A cysteine, the first of a closely spaced pair, is the most distinctive residue of the site studied here. It belongs to a NIF system FeS cluster assembly NifU C-terminal domain-containing protein from Myxococcia, and the target sequence may represent a single domain of that protein.

Target: MTGDNETRRRLEAALDRLRPGLLRDGGNAELLGVGADGTVKLEMQGACATCPAQAVTLRHAVEPLLREAVPSVSAVVPVSGDPTPLDI

Starting design, a 64-residue minibinder: SRREAIRAFAAAVKRGERAGLFFHVLAFALAMGPDEFRRLAREELRDDPDSFREVERALREVLR

A model of the two together, with the target as the first chain:
């Protein structure tokens, strides 16, 4: 079991350490997935979804926390729009 | 860098942008330690003590 399920569980556990702050702000973050290159995609929800400091905090605080849990994490990328528009 | 990240966060707080305040504070505290975060935040908010007070209160609440 070396696939996405164990990696996803470890990332969810690391995100849970952040949830008290996220929920206190009235928002949340959802793990959308992990790319083969180690890119973690998060959907940021609530008032901070477009705040100017979000990218900095993701790169300099969240990314190291996730890399502690899963060393192959290379980057954390916020997804501010729904990347699954059903546009056909 | 650590310092540049806290500077960007502090700039947003000084502009009155409080969106995600608890998230930002908790994330930095977990990543660098609460004492180091407090030290850097104090430096970057030295010209706005009310904002630093809000940040420090948020830090205490998320670490409770």
């Amino acid at each position: 079991m070396t696939g996405d399920n164990e990696t996803r569980r470890r990332l969810e556990a690391a995100l849970d350490r952040l949830r008290p702050g996220l929920l206190r702000d009235g928002g949340n973050a959802e793990l959308l997935g992990v790319g083969a290159d180690g890119t973690v995609k998060l959907e940021m929800q609530g008032a901070c979804a477009t705040c100017p400091a979000q990218a900095v905090t993701l790169r300099h605080a969240v990314e190291p926390l996730l890399r502690e849990a899963v060393p192959s994490v290379s980057a954390v990328v916020p997804v501010s729009g729904d990347p699954t528009p059903l546009d056909i | 860098s650590r310092r540049e990240a806290i500077r960007a966060f502090a700039a947003a707080v000084k502009r009155g942008e409080r969106a995600g305040l608890f998230f930002h504070v908790l994330a930095f505290a977990l990543a660098m330690g609460p004492d180091e975060f407090r030290r850097l935040a104090r430096e970057e908010l030295r010209d706005d003590p009310d904002s630093f007070r809000e940040v420090e209160r948020a830090l205490r609440e998320v670490l409770r």

Nothing here is tested at the bench: the structures and all changes in binding are computed.

That cysteine, C48, lies in a largely helical site. The binder meets it mainly with its second helix, whose first turn hydrogen-bonds through the backbone to target D25, while its first helix lies against target V56 and H60. Each mutant is made from, and compared with, the best design so far, called the baseline.

The first mutant, A5V, performs on a par with the baseline in silico and is not kept. Valine in the binder's first helix rests against target H60 just as alanine does, so its extra carbons find no new partner.

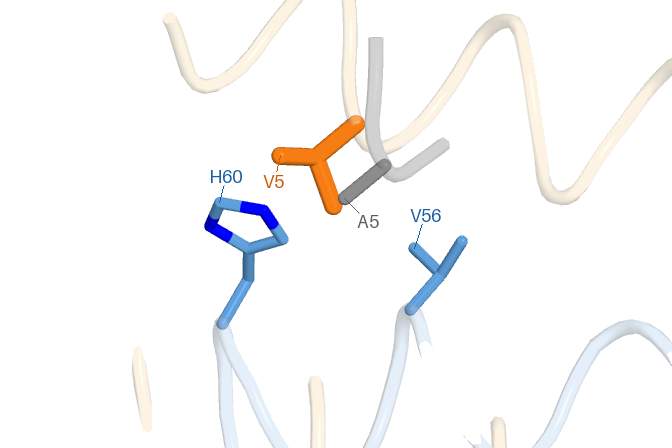
A5V beside target V56 and H60, with the old side chain in gray, the new one in orange and target residues in blue. In every panel, a dashed line is a polar contact in that particular model; some don't hold up in repeat predictions, and the text doesn't count them.

E61R, in the binder's fourth helix, leaves the modelled likelihood of binding about the same and is set aside. The glutamate forms a salt bridge with target R24, which the arginine only grazes, and binder H24 loses its packing against target T57. The salt bridge seems to be worth little.

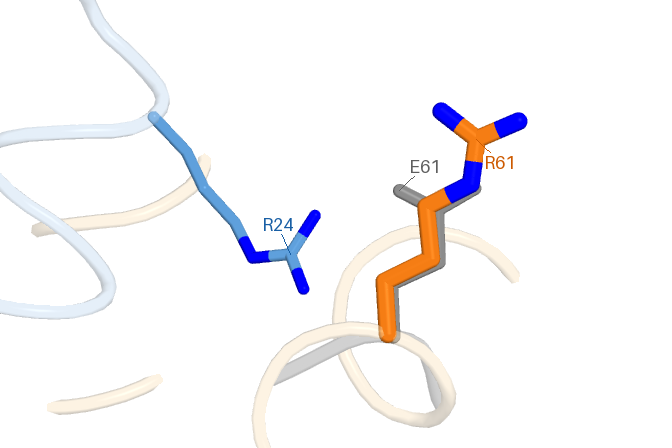
E61R near target R24.

With A12F, the design is more likely to bind, by the model. Alanine in the first helix scarcely reaches target A53, whereas phenylalanine covers both P52 and A53, although binder E17 loses its packing on P52. An aromatic face suits a proline ring, and burying this small nonpolar patch probably explains the gain. A12F enters the baseline.

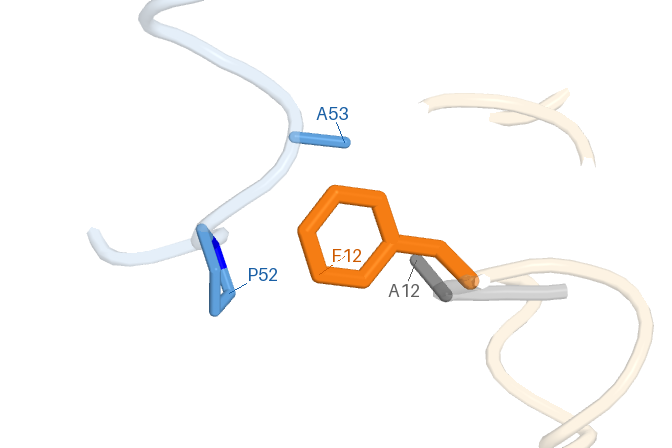
A12F with target P52 and A53.

F22E, near the start of the second helix, underperforms in silico. Phenylalanine lies across target G21, R24 and D25; glutamate keeps only the packing on R24 and brings a negative charge close to D25. The backbone hydrogen bonds from binder positions 22 and 23 to D25 disappear, though one forms from G20. Lost packing and repulsion plausibly both contribute.

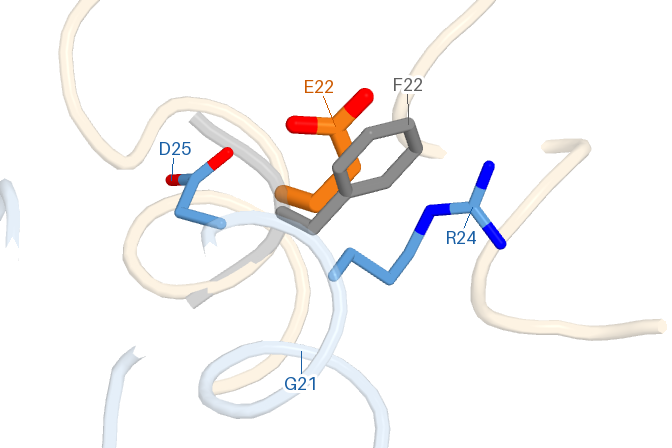
F22E with target G21, R24 and D25.

The F28T mutant is far less likely to bind, by the model. From the middle of the second helix, phenylalanine packs against target T57 and A61, while threonine hardly reaches A61. A new backbone hydrogen bond from binder S1 to target H60 does not compensate, suggesting that the large nonpolar side chain is a main support of the interface.

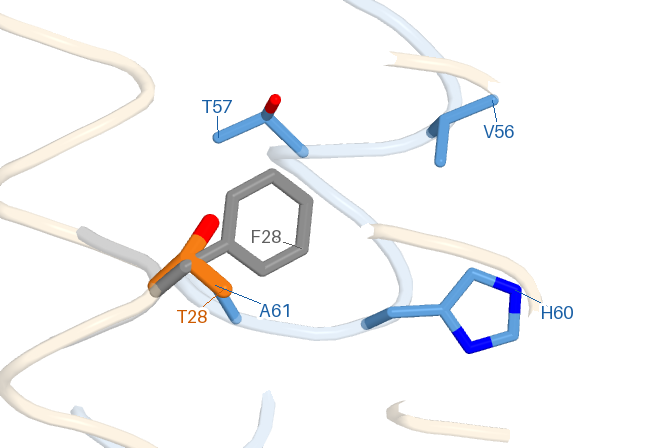
F28T among target V56, T57, H60 and A61.

Combining F12M, L21E and E61V gives a mutant that underperforms in silico. Methionine only brushes target C51 and A53, giving up the ring's cover of P52, and binder A8 no longer packs on target V56. Position 21 keeps its backbone bond to target D25, while valine retains packing on target R24 without the salt bridge. The lost ring is a plausible cause, but the edits cannot be separated.

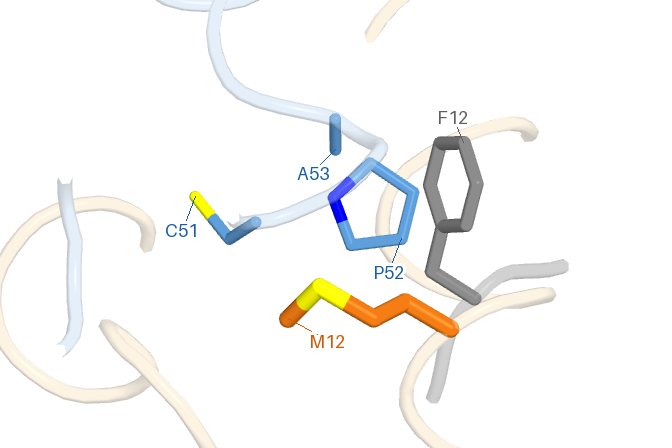
F12M beside target C51, P52 and A53.

E17M, in the loop between the binder's first two helices, outperforms the baseline in silico and is carried forward. Glutamate makes only glancing contact with target P52, but methionine settles against C51, P52 and A53. A flexible, uncharged side chain appears better suited to this nonpolar patch, which F12 also covers.

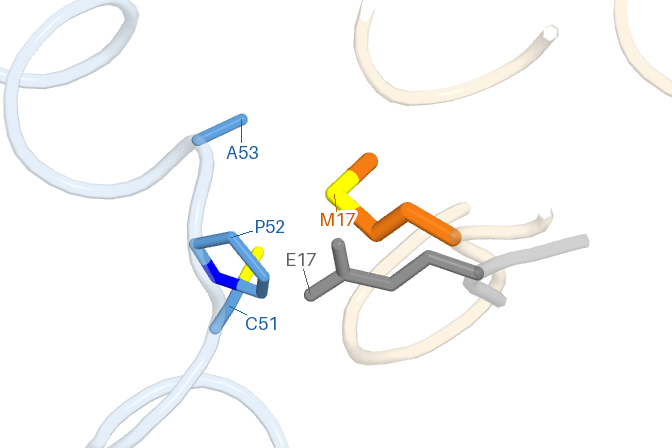
E17M with target C51, P52 and A53.

In the same loop, G20N makes the design less likely to bind, by the model. Glycine sits at the edge of contact with target D25 and A47. Asparagine hydrogen-bonds to the backbone of A47 and C48 and packs on both cysteines, while binder F23 loses contact with target M44. The added contacts do not explain the decline; the loop may need glycine's conformational freedom, or F23 may be less well seated.

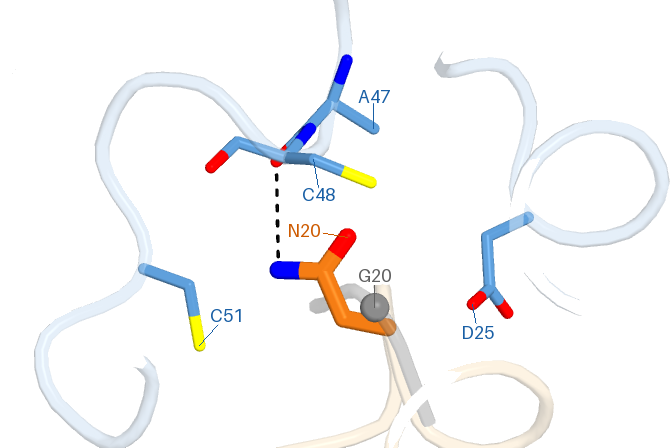
G20N among target D25, A47, C48 and C51.

Together, A5G, F22H and L40V underperform in silico. Glycine loosens the contact with target H60, and position 40, in the third helix, has no steady target contact either way. Histidine preserves the contacts of F22 and adds a hydrogen bond to target D25. Elsewhere, binder S1 and F28 gain contacts with H60, and L30 with target L18. These changes offer no clear explanation, and no single edit can be blamed.

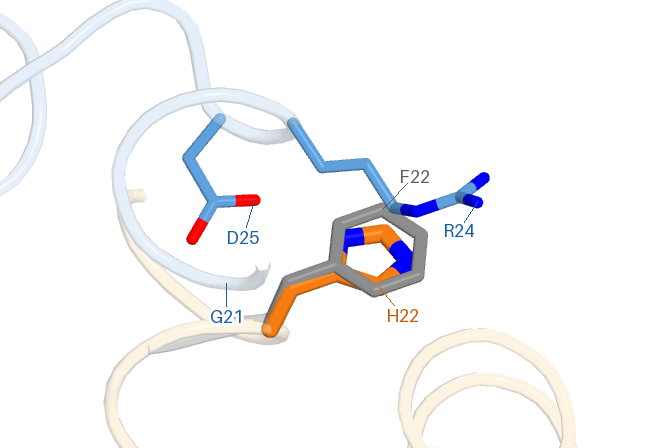
F22H with target G21, R24 and D25.

The mutant carrying F12M, F22N and L26Q is far less likely to bind, by the model. Methionine holds target A53 but not P52. Asparagine keeps the contacts at position 22 and adds a hydrogen bond to target D25, while binder L21 loses its backbone bond there. In the second helix, glutamine keeps leucine's packing on target L18 but trades P20 for a hydrogen bond to the G21 backbone. Taken together, the new polar bonds seem a poor exchange for nonpolar cover.

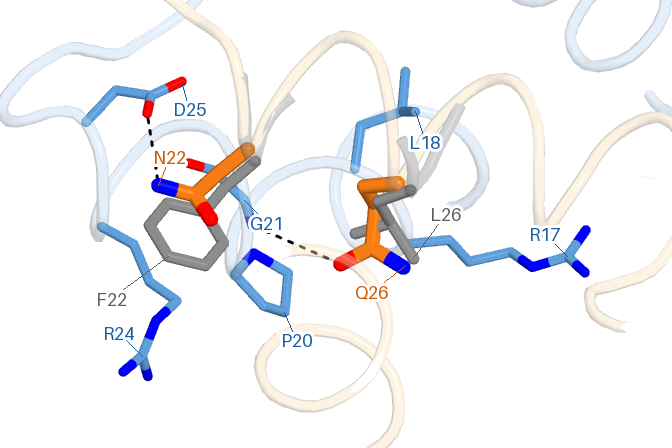
F22N and L26Q with target R17, L18, P20, G21, R24 and D25.

H24F underperforms by a wide margin in silico. Histidine in the second helix packs on target A53 and hydrogen-bonds to T57. Phenylalanine cannot make that bond and only skims A53, V56 and T57. Binder A8 and M17 also lose packing, on V56 and A53 respectively, despite gains at target H60 and L65. This spot apparently calls for histidine's smaller, polar ring.

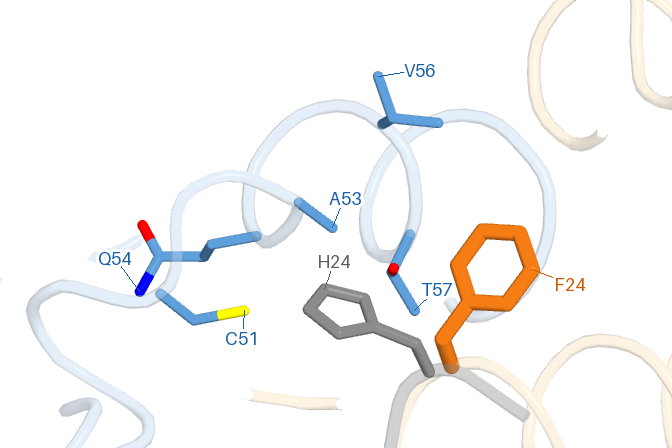
H24F among target C51, A53, Q54, V56 and T57.

On its own, A5G is about as likely to bind as the baseline, by the model, and is not adopted. Glycine gives up alanine's packing on target H60, which binder F28 now contacts. Since valine is also tolerated, position 5 seems to contribute little.

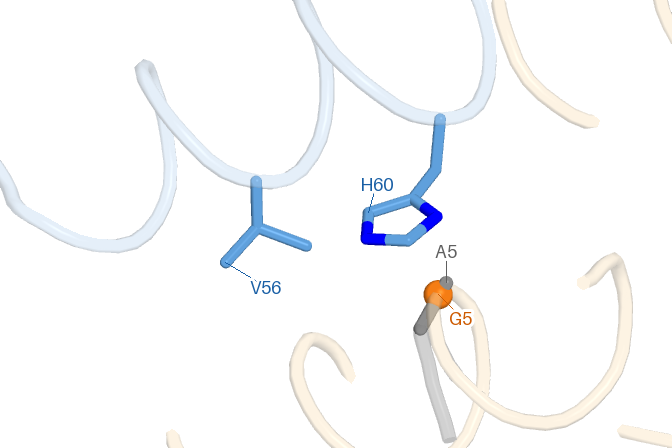
A5G beside target V56 and H60.

V62I, in the binder's fourth helix, makes no appreciable difference in silico, so the baseline stands. Isoleucine packs on target P20, G21 and R24, where valine only grazes the first two. Extra contact here evidently need not improve the prediction.

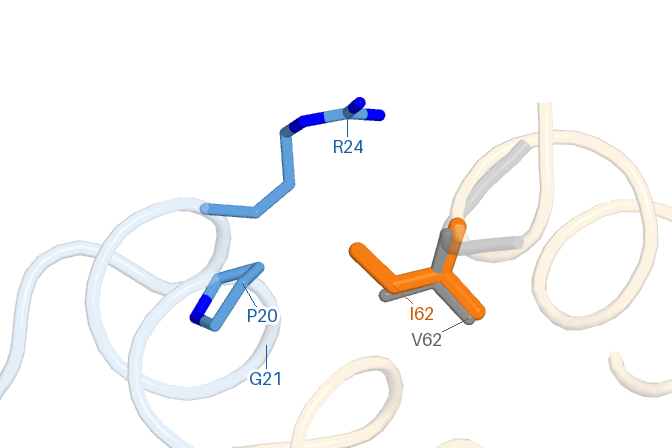
V62I with target P20, G21 and R24.

R2S, A5G and A19Q jointly outperform in silico and form the new baseline. In the loop, alanine makes slight contact with target A47 and C51; glutamine packs on both and hydrogen-bonds to T50 and the A47 backbone. Serine in the first helix lightly touches target H60, where arginine has no steady contact, and glycine again loosens its hold there. Binder S1 and F28 gain contacts with H60, and L30 with target L18. A5G alone is neutral and glutamine's bonds offer a plausible explanation, but A19Q is not isolated from R2S.

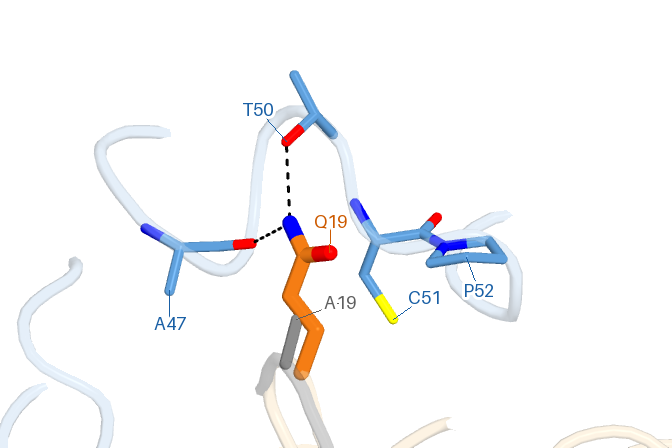
A19Q with target A47, T50, C51 and P52.

With Q19E, E61D and V62I, the design holds level in silico, and the edits are not retained. Glutamate loses both of glutamine's hydrogen bonds and only brushes target A47, C51 and P52. Aspartate gains a backbone hydrogen bond with target R24, and isoleucine again packs on P20, G21 and R24. Either these gains offset the loss, or glutamine's bonds matter less than they appear to.

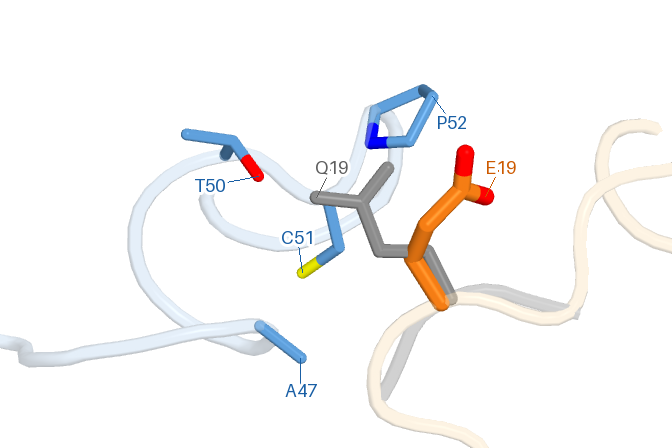
Q19E with target A47, T50, C51 and P52.

M17R leaves the design less likely to bind, by the model. Methionine packs on target P52 and A53, whereas arginine barely reaches P52. Both charged residues tried at this binder position fare worse than methionine, consistent with a preference for nonpolar cover.

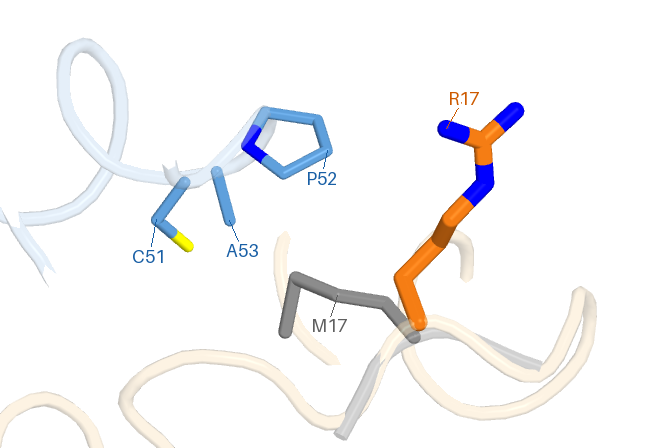
M17R beside target C51, P52 and A53.

The best design therefore carries R2S, A5G, A12F, E17M and A19Q. By the model, it is far more likely to bind than the starting design, and its interface is predicted with confidence.

Final design: SSREGIRAFAAFVKRGMRQGLFFHVLAFALAMGPDEFRRLAREELRDDPDSFREVERALREVLR

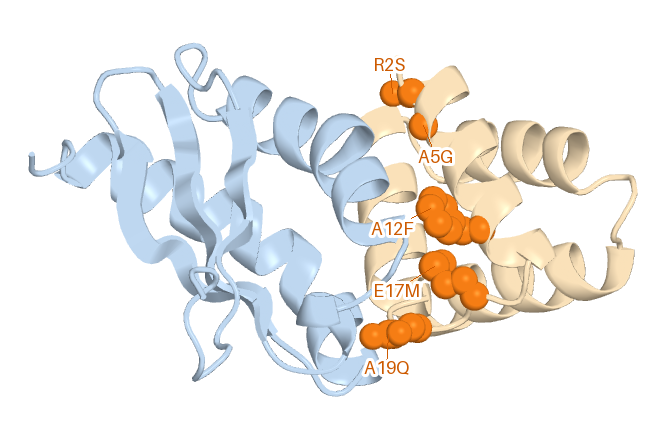
The final complex, with the target in pale blue, the binder in pale orange and side chains that differ from the start as orange spheres.

For this target, the predictions favor a mostly nonpolar interface with a few well-placed hydrogen bonds. The binder's second helix carries it: F28 supplies bulk against target T57 and A61, H24 offers T57 a polar ring, and F22 lies over target G21, R24 and D25, while the backbone of positions 21 to 23 bonds to D25. Binder F23, L26 and L30 add nonpolar packing, though none is varied alone. Target P52 and A53 are best covered by an aromatic residue at binder position 12 and methionine at 17. Glycine is preferred to asparagine at 20, and glutamine at 19 is compatible with the best result without being clearly necessary. Binder positions 5, 61 and 62 tolerate the single edits tried. The predictions argue against charge at 17, an acid at 22, phenylalanine at 24 and a small side chain at 28, and against assuming that an added hydrogen bond makes a better design.